Mutating a minibinder against a Helicobacter MaoC domain dehydratase

The target was the MaoC domain protein dehydratase (enoyl-CoA hydratase) from Helicobacter.

Target sequence: MLKTYRFADLFEGLEESFSLDLTPQHLQNFSALSGDHNPLHTDPTYAKEKGFKGCVVHGMLHSAYYSTLVGMHLPGKYALFQGIKVAFKNPLYAPANLRVWGKITHCNASFKTIEISAGIDALIGGGGGSYV

Starting binder: GLDADRFWADSEEAARKEAEESAAKIRAQVKPGENVEIRIEIRKEEDGFRATIEVFKDGKLIPMSEFFDYEDEGLIQVRIR

Computed backbone of the complex, before any changes:
């Protein structure tokens, strides 16, 4: 559902969240889209040999849902997503139920800019979350 | 509306620079002959710096809506940190 916040509607502490099911098909689709066919993401035998539970979700696929957060939810339609800082600290596995959340930490009227603290939590089967 | 401009930066130097840029945009909106005082506060936090820019006239805090139109359909710049 597309949100339509205008800058005047925004304030520190405003929160948005959504959930999704991440599937093995999403990994296949992301590999095809991005060209990232590294065996860490596509070969469960290779991934297990390297100490993982199975194929690891691409860090950038995991982070792609921050685009959904910004462009659909916070602030939605009028967003111009300019930057993100992300670290991939814990592996994520599919299938997983993910919860994506964001909270406005700063508003600047001079530049018409907001800053968001955000994260993605894995609720079922996925392992750890990420922090930005 | 907002009573201040605020943002985060990962160094004091970056916070100072962006705060001065924000202050310059505010000054460009001040009417000729009108005097305002722009106050910049930079406070260290656990993982960075928080800048706050406030505008005063005759000792009274002036909201940011005096200087900027917030109700348009213009783009909103977004950063995740």
């Amino acid at each position: 559902m597309l949100k339509t916040y205008r800058f005047a509607d925004l304030f520190e502490g405003l929160e948005e969240s959504f959930s999704l099911d991440l599937t093995p098909q999403h990994l296949q689709n992301f590999s095809a889209l991005s060209g990232d066919h590294n065996p860490l993401h596509t070969d469960p035998t290779y991934a297990k040999e390297k100490g993982f539970k199975g194929c690891v979700v691409h860090g950038m696929l995991h982070s792609a849902y921050y685009s959904t957060l910004v462009g659909m939810h916070l602030p939605g339609k009028y967003a111009l997503f300019q930057g993100i800082k992300v670290a991939f600290k814990n592996p994520l596995y599919a299938p997983a139920n993910l919860r994506v959340w964001g909270k406005i930490t700063h508003c600047n009227a001079s530049f018409k800019t907001i800053e968001i603290s955000a994260g993605i939590d894995a609720l079922i089967g996925g392992g750890g979350g990420s922090y930005v | 509306g907002l009573d201040a401009d605020r943002f985060w930066a990962d160094s004091e130097e970056a916070a100072r620079k962006e705060a001065e840029e924000s202050a310059a945009k505010i000054r460009a909106q001040v009417k000729p002959g009108e005097n305002v005082e722009i106050r910049i506060e930079i406070r260290k936090e656990e993982d960075g710096f928080r800048a706050t820019i406030e505008v005063f006239k005759d000792g009274k805090l002036i909201p940011m809506s005096e200087f900027f139109d917030y109700e348009d359909e213009g783009l909103i710049q977004v950063r995740i940190r």

All structures and binding outcomes here were predicted by computation, and none was measured.

Step 1 made E73→N and V78→A in the starting binder, the first baseline. Loop residue E73 had rested against target R6 and Y78, forming a salt bridge with the arginine. V78, on strand 4, had touched target V70, P75, A79, I114 and I116. The variant scored about level with the baseline and was not kept. N73 only grazed its partners, while A78 retained target I114 and the backbone hydrogen bonds to target L80 and Q82. Neither the salt bridge nor valine's full bulk appeared essential.

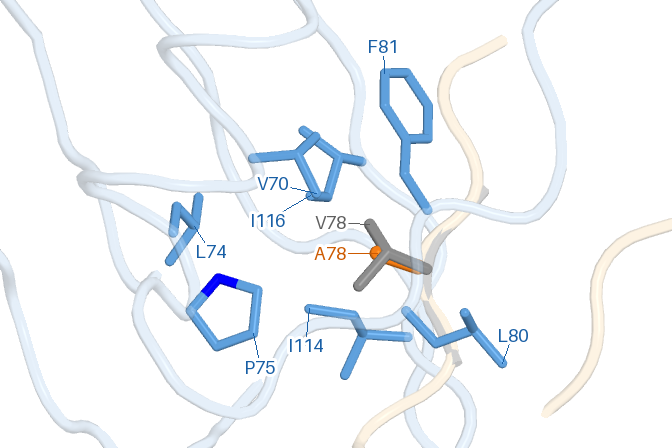
V78→A, with the old side chain gray, the new one orange and target residues, including V70, P75 and I114, blue. These views use one predicted model apiece and draw its polar contacts as dashes; some don't hold up in repeat predictions, and the text doesn't count them.

Step 2 combined S22→R in helix 1 with L75→H in the loop before strand 4. S22 had hydrogen-bonded to target S110 and touched F111, and L75 had lain against target Y78 and L80. The pair scored far below the baseline and was dropped. No reliable complex was predicted. Arginine may have been too large for the serine's place, or histidine too polar for the leucine's, but the effects could not be separated.

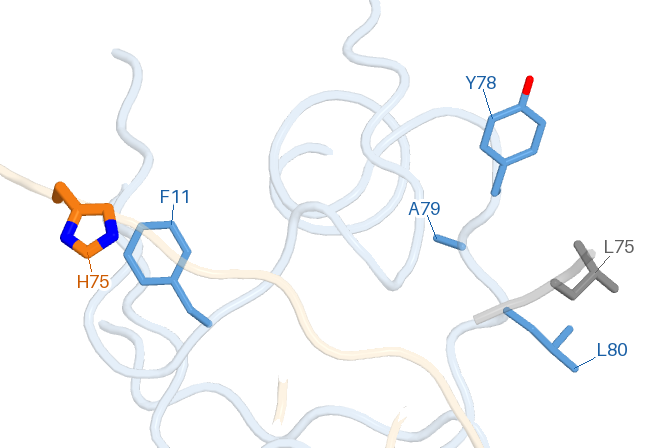
L75→H near target Y78, A79 and L80, with the variant superimposed on the baseline pose.

Step 3 introduced W8→N, E73→A and I76→E. W8, on strand 1, had leaned on target H106, and E73 had paired with target R6. I76, on strand 4, had nestled among target R6, F7, L10, P75, Y78 and I114. This design scored far below the baseline and was discarded. Its placement on the target was uncertain. Putting a charge into the isoleucine's largely hydrophobic surroundings was a plausible cause, though that mutation was never tested alone.

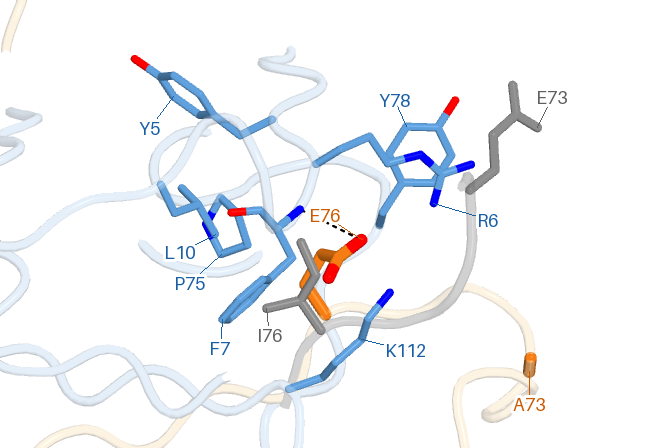
I76→E and E73→A with target R6, F7, L10 and Y78.

Step 4 changed two loop residues, L2→M and F68→M. L2 had contacted target F7 and C107, and F68 had covered target A109 and S110. The result scored below the baseline, which stayed in place. Both methionines kept those partners, although binder M64 lost target A109 and a few hydrogen bonds shifted. Flexible methionines may have supported the loops less well, but the contacts gave no clear explanation.

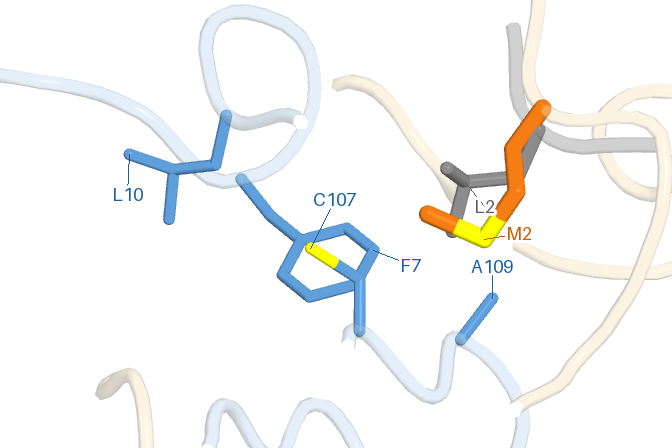
L2→M beside target F7, L10, C107 and A109.

Step 5 tried V78→F alone, in the hydrophobic pocket where valine had met target V70, P75, I114 and I116. It scored far below the baseline and was set aside. The ring reached target L10 and L74 as well, and the backbone bonds survived, but binder I76 lost target P75 and Y78. The larger side chain probably crowded the pocket and disturbed its neighbor.

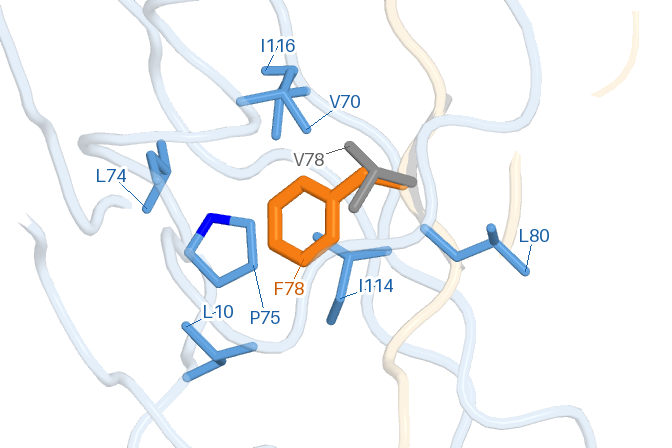
V78→F among target L10, V70, L74, P75 and I114.

Step 6 replaced the same pocket valine with a polar residue, V78→T. The variant scored roughly even with the baseline, so valine stayed. Threonine preserved both backbone bonds and still met target V70, P75, I114 and I116. Since it shares valine's size and branching, shape seemed to matter more here than strict hydrophobicity.

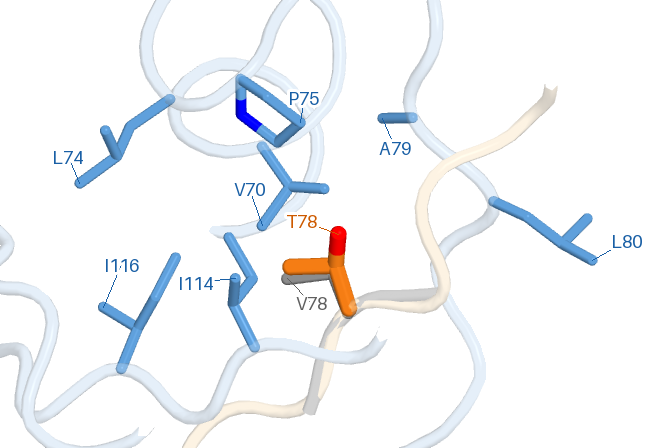
V78→T among target V70, P75, I114 and I116.

Step 7 paired V78→W in that pocket with R81→V at the binder's C-terminus. R81 had formed a salt bridge with target E115 and a backbone bond with target I116. The combination scored far below the baseline and was dropped. The prediction gave no dependable binding arrangement. Tryptophan likely overfilled the pocket, as phenylalanine seemed to, though removing the arginine could have contributed.

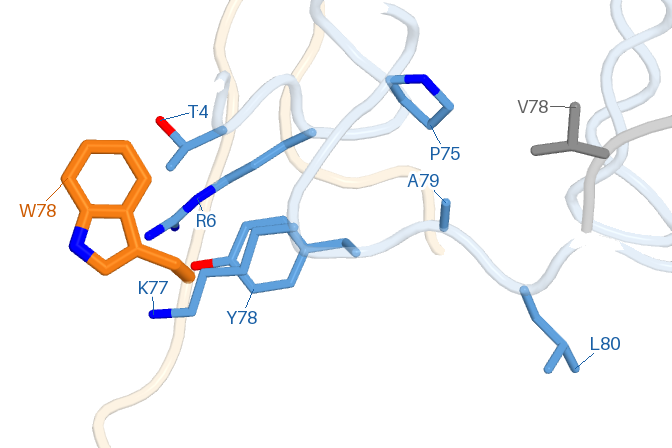
V78→W overlaid on the baseline pose, with target R6, P75, Y78 and L80.

Step 8 made F68→L, E73→W and V78→F. F68 had touched target A109 and S110, E73 had met target R6 and Y78, and V78 had occupied its pocket. Scoring far below the baseline, the variant was discarded. It could not be placed on the target with confidence. V78→F had been very costly by itself and could account for this, leaving the effects of the loop mutations unknown.

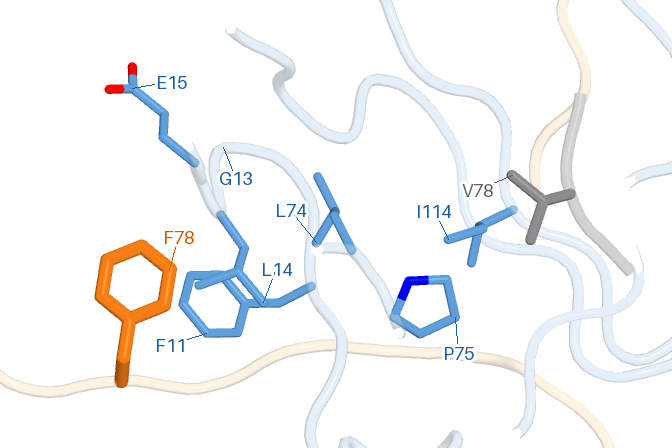
V78→F overlaid on the baseline pose, with target F11, L74, P75 and I114.

Step 9 tested L2→V with K25→L. L2 had lain against target F7 and C107, and K25, in helix 1, against target S110 and F111. The design scored about the same as the baseline and was not adopted. V2 kept only target C107, L25 kept both partners, and binder G1 gained a backbone bond to target A8. The lysine had probably served through its hydrocarbon stem, which leucine could mimic.

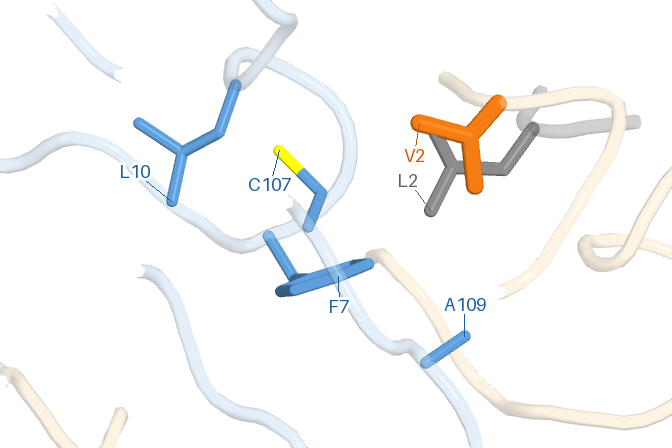
L2→V beside target F7, L10, C107 and A109.

Step 10 made Q77→R on strand 4. Q77 had touched target Q82 and T113, hydrogen-bonded to Q82 and the F111 backbone, and paired its own backbone with target K112 and I114. The mutant scored above the baseline and replaced it. R77 kept all of these except the hydrogen bond to Q82. Elsewhere, binder L2 and F7 gained target N108, binder F7 also met target F111, and binder R81 lost its salt bridge. The same gains had appeared in steps 1 and 6 without benefit, so the contacts did not explain the improvement.

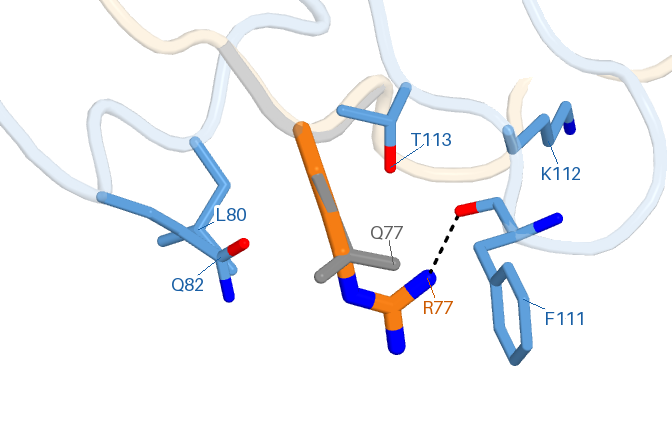
Q77→R with target Q82, F111, K112 and T113.

Step 11 added D10→E and I80→V. Loop residue D10 had formed a salt bridge with target K85. I80, on strand 4, had been surrounded by target Y66, V70, F81, I84, I116, A118 and V132. Together they scored above the baseline, and both were carried forward. E10 kept the salt bridge. V80 touched only target F81, I84 and V132 but held its backbone bonds, while binder R81 regained target E115 and added a backbone bond to target A118. The smaller valine may have let the strand's end settle, although the longer glutamate could also have helped.

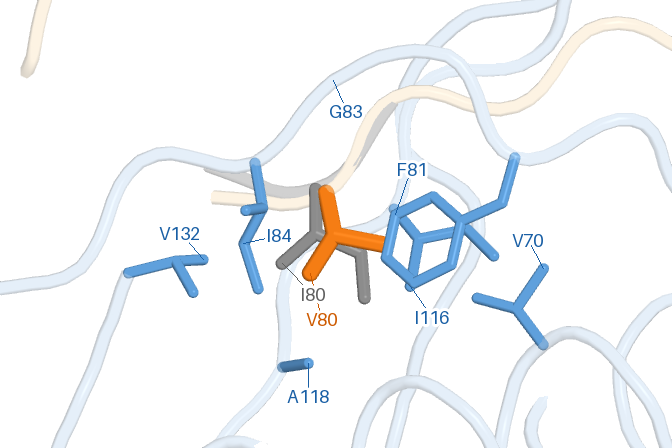
I80→V among target F81, I84, A118 and V132.

Step 12 shortened a strand 2 side chain with E45→D. The glutamate had hydrogen-bonded to target H106. This scored below the baseline and was not kept. D45 made no lasting contact with the target, and binder L2 and F7 both lost target N108. Aspartate carries the same charge with one methylene fewer, so reach was the likely issue.

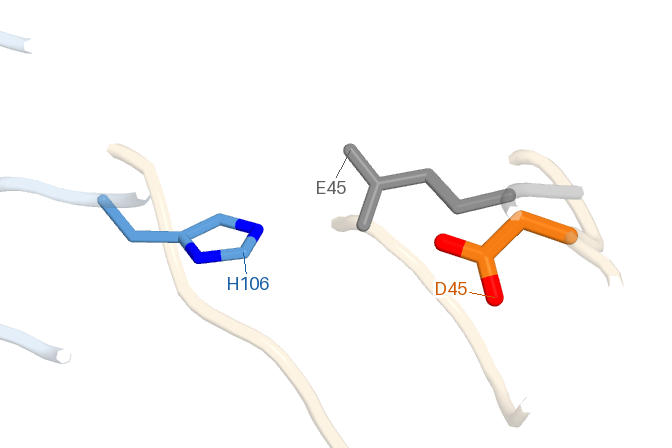
E45→D and target H106.

Step 13 tried E71→L at a loop position that had only brushed target R6 and A8. It scored on a par with the baseline, and glutamate remained. L71 skimmed target R6, which binder E73 now rested against. With so little contact, the side chain's chemistry apparently mattered little.

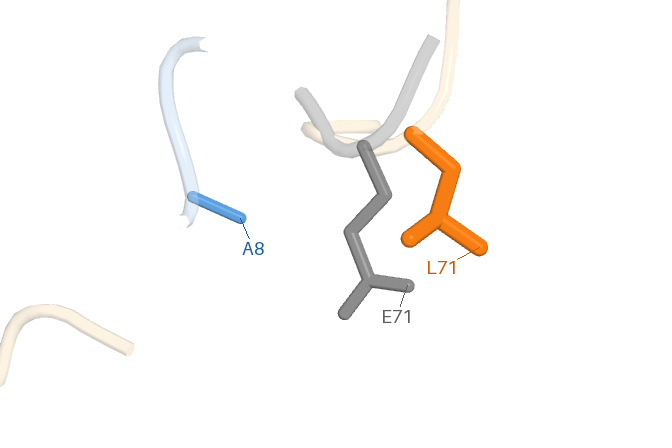
E71→L and target A8.

Step 14 made R6→F and F7→M on the binder's strand 1, and R50→E on strand 3. Both arginines had formed salt bridges with target E12 and touched target H106, and R50 had also bonded to the target T105 backbone. Binder F7 had contacted target N108 and F111. The variant scored far below the baseline and was dropped. F6 and E50 still met H106, but both salt bridges and the T105 bond were gone, and M7 hardly reached N108. Replacing two positive charges near target E12 with a ring and a negative charge probably hurt, though no single mutation could be blamed.

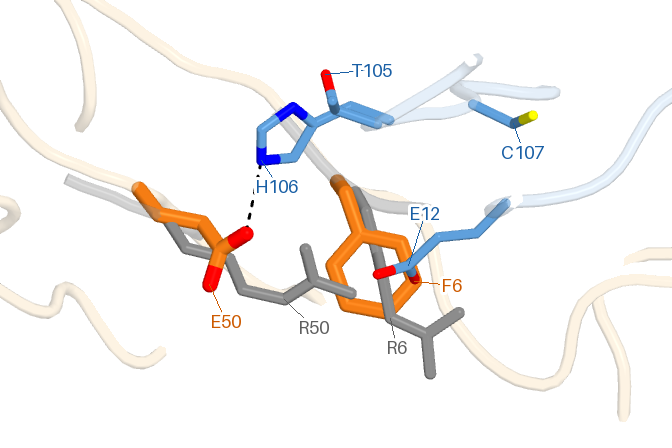
R6→F and R50→E with target E12, T105, H106 and C107.

Step 15 combined R6→N, E21→L and Y70→G. Binder R6 had paired with target E12 and touched H106, and E21, in helix 1, had lain against target F111. Loop residue Y70 had covered target F7, A8 and A109, with a backbone bond to A8. The design scored above the baseline and took its place. N6 lost the salt bridge but kept target H106 and the backbone bond to C107. L21 still met target F111, and G70 made backbone bonds to both target F7 and A8. Glycine may have let the loop approach more closely, and leucine may have suited the aromatic ring better, but neither was tested alone. Arginine at binder position 6 was dispensable in this setting, which pointed toward R50→E or F7→M in step 14 without clearing the phenylalanine.

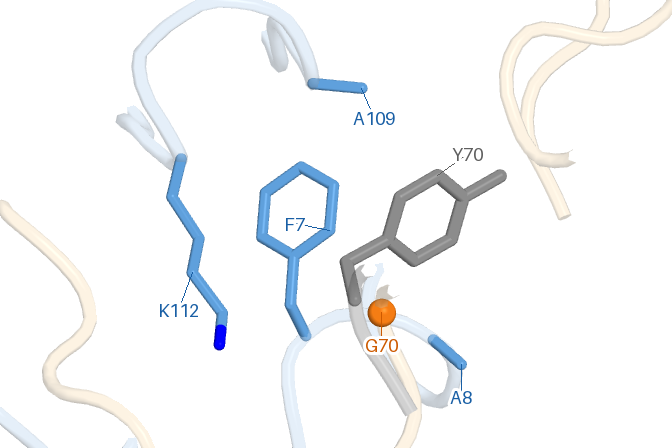
Y70→G with target F7, A8, A109 and K112.

Step 16 made M64→S in a binder loop, where methionine had rested on target A109. It scored far below the baseline and was discarded. S64 scarcely reached A109, binder G70 lost both backbone bonds, and binder E71 lost its packing against target A8. The methionine had probably braced this stretch of loop, giving it more importance than its small contact suggested.

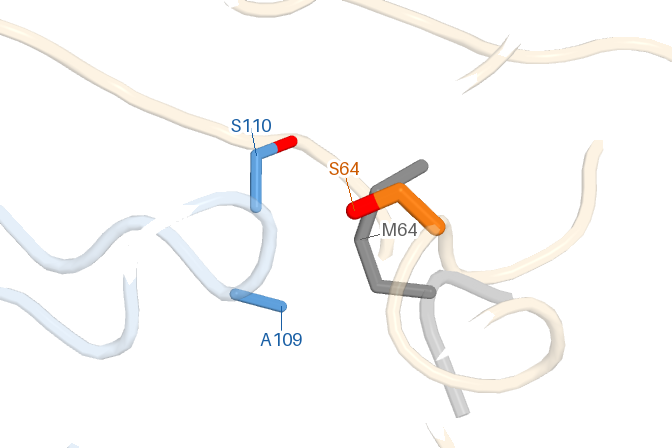
M64→S beside target A109 and S110.

The best design came from step 15. It carried R6→N, D10→E, E21→L, Y70→G, Q77→R and I80→V, and it scored far above the start, with a confidently predicted interface.

Final binder: GLDADNFWAESEEAARKEAELSAAKIRAQVKPGENVEIRIEIRKEEDGFRATIEVFKDGKLIPMSEFFDGEDEGLIRVRVR

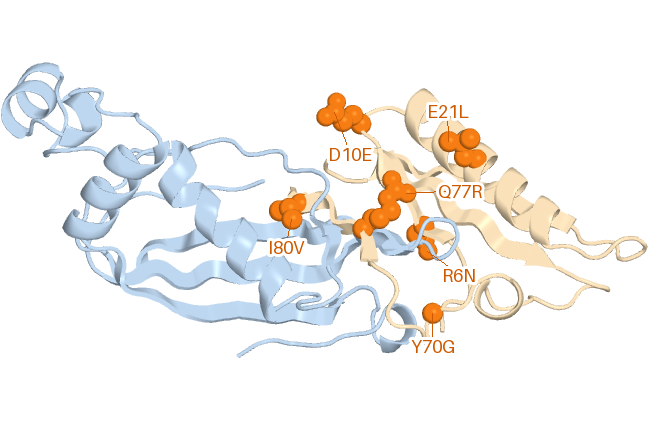
The whole final complex, with the target pale blue, the binder pale orange and side chains that differ from the start as orange spheres.

The predictions favored a binder whose strand 4, residues 76 to 81, made backbone hydrogen bonds to target Y78 through K85 on one side and K112 through A118 on the other. Along that strand they favored hydrophobic isoleucine at 76, arginine over glutamine at 77, and a small side chain such as valine or threonine at 78. Valine at 80 was favored together with glutamate at 10, which faced target K85.

Beyond the strand, the favored binder kept methionine at 64 against target A109, a glutamate at 45 long enough to reach target H106, and arginine at 50 near target E12. Asparagine at 6, leucine at 21 and glycine at 70 were favored as a set, while binder positions 25, 71 and 73 each tolerated a substitution. The clearest things to avoid were a bulky aromatic at 78 and shortening the side chains at 45 or 64. On the weaker evidence of combined mutations, the predictions also disfavored negative charge at 50 or 76, arginine at 22 with histidine at 75, and methionines at both 2 and 68.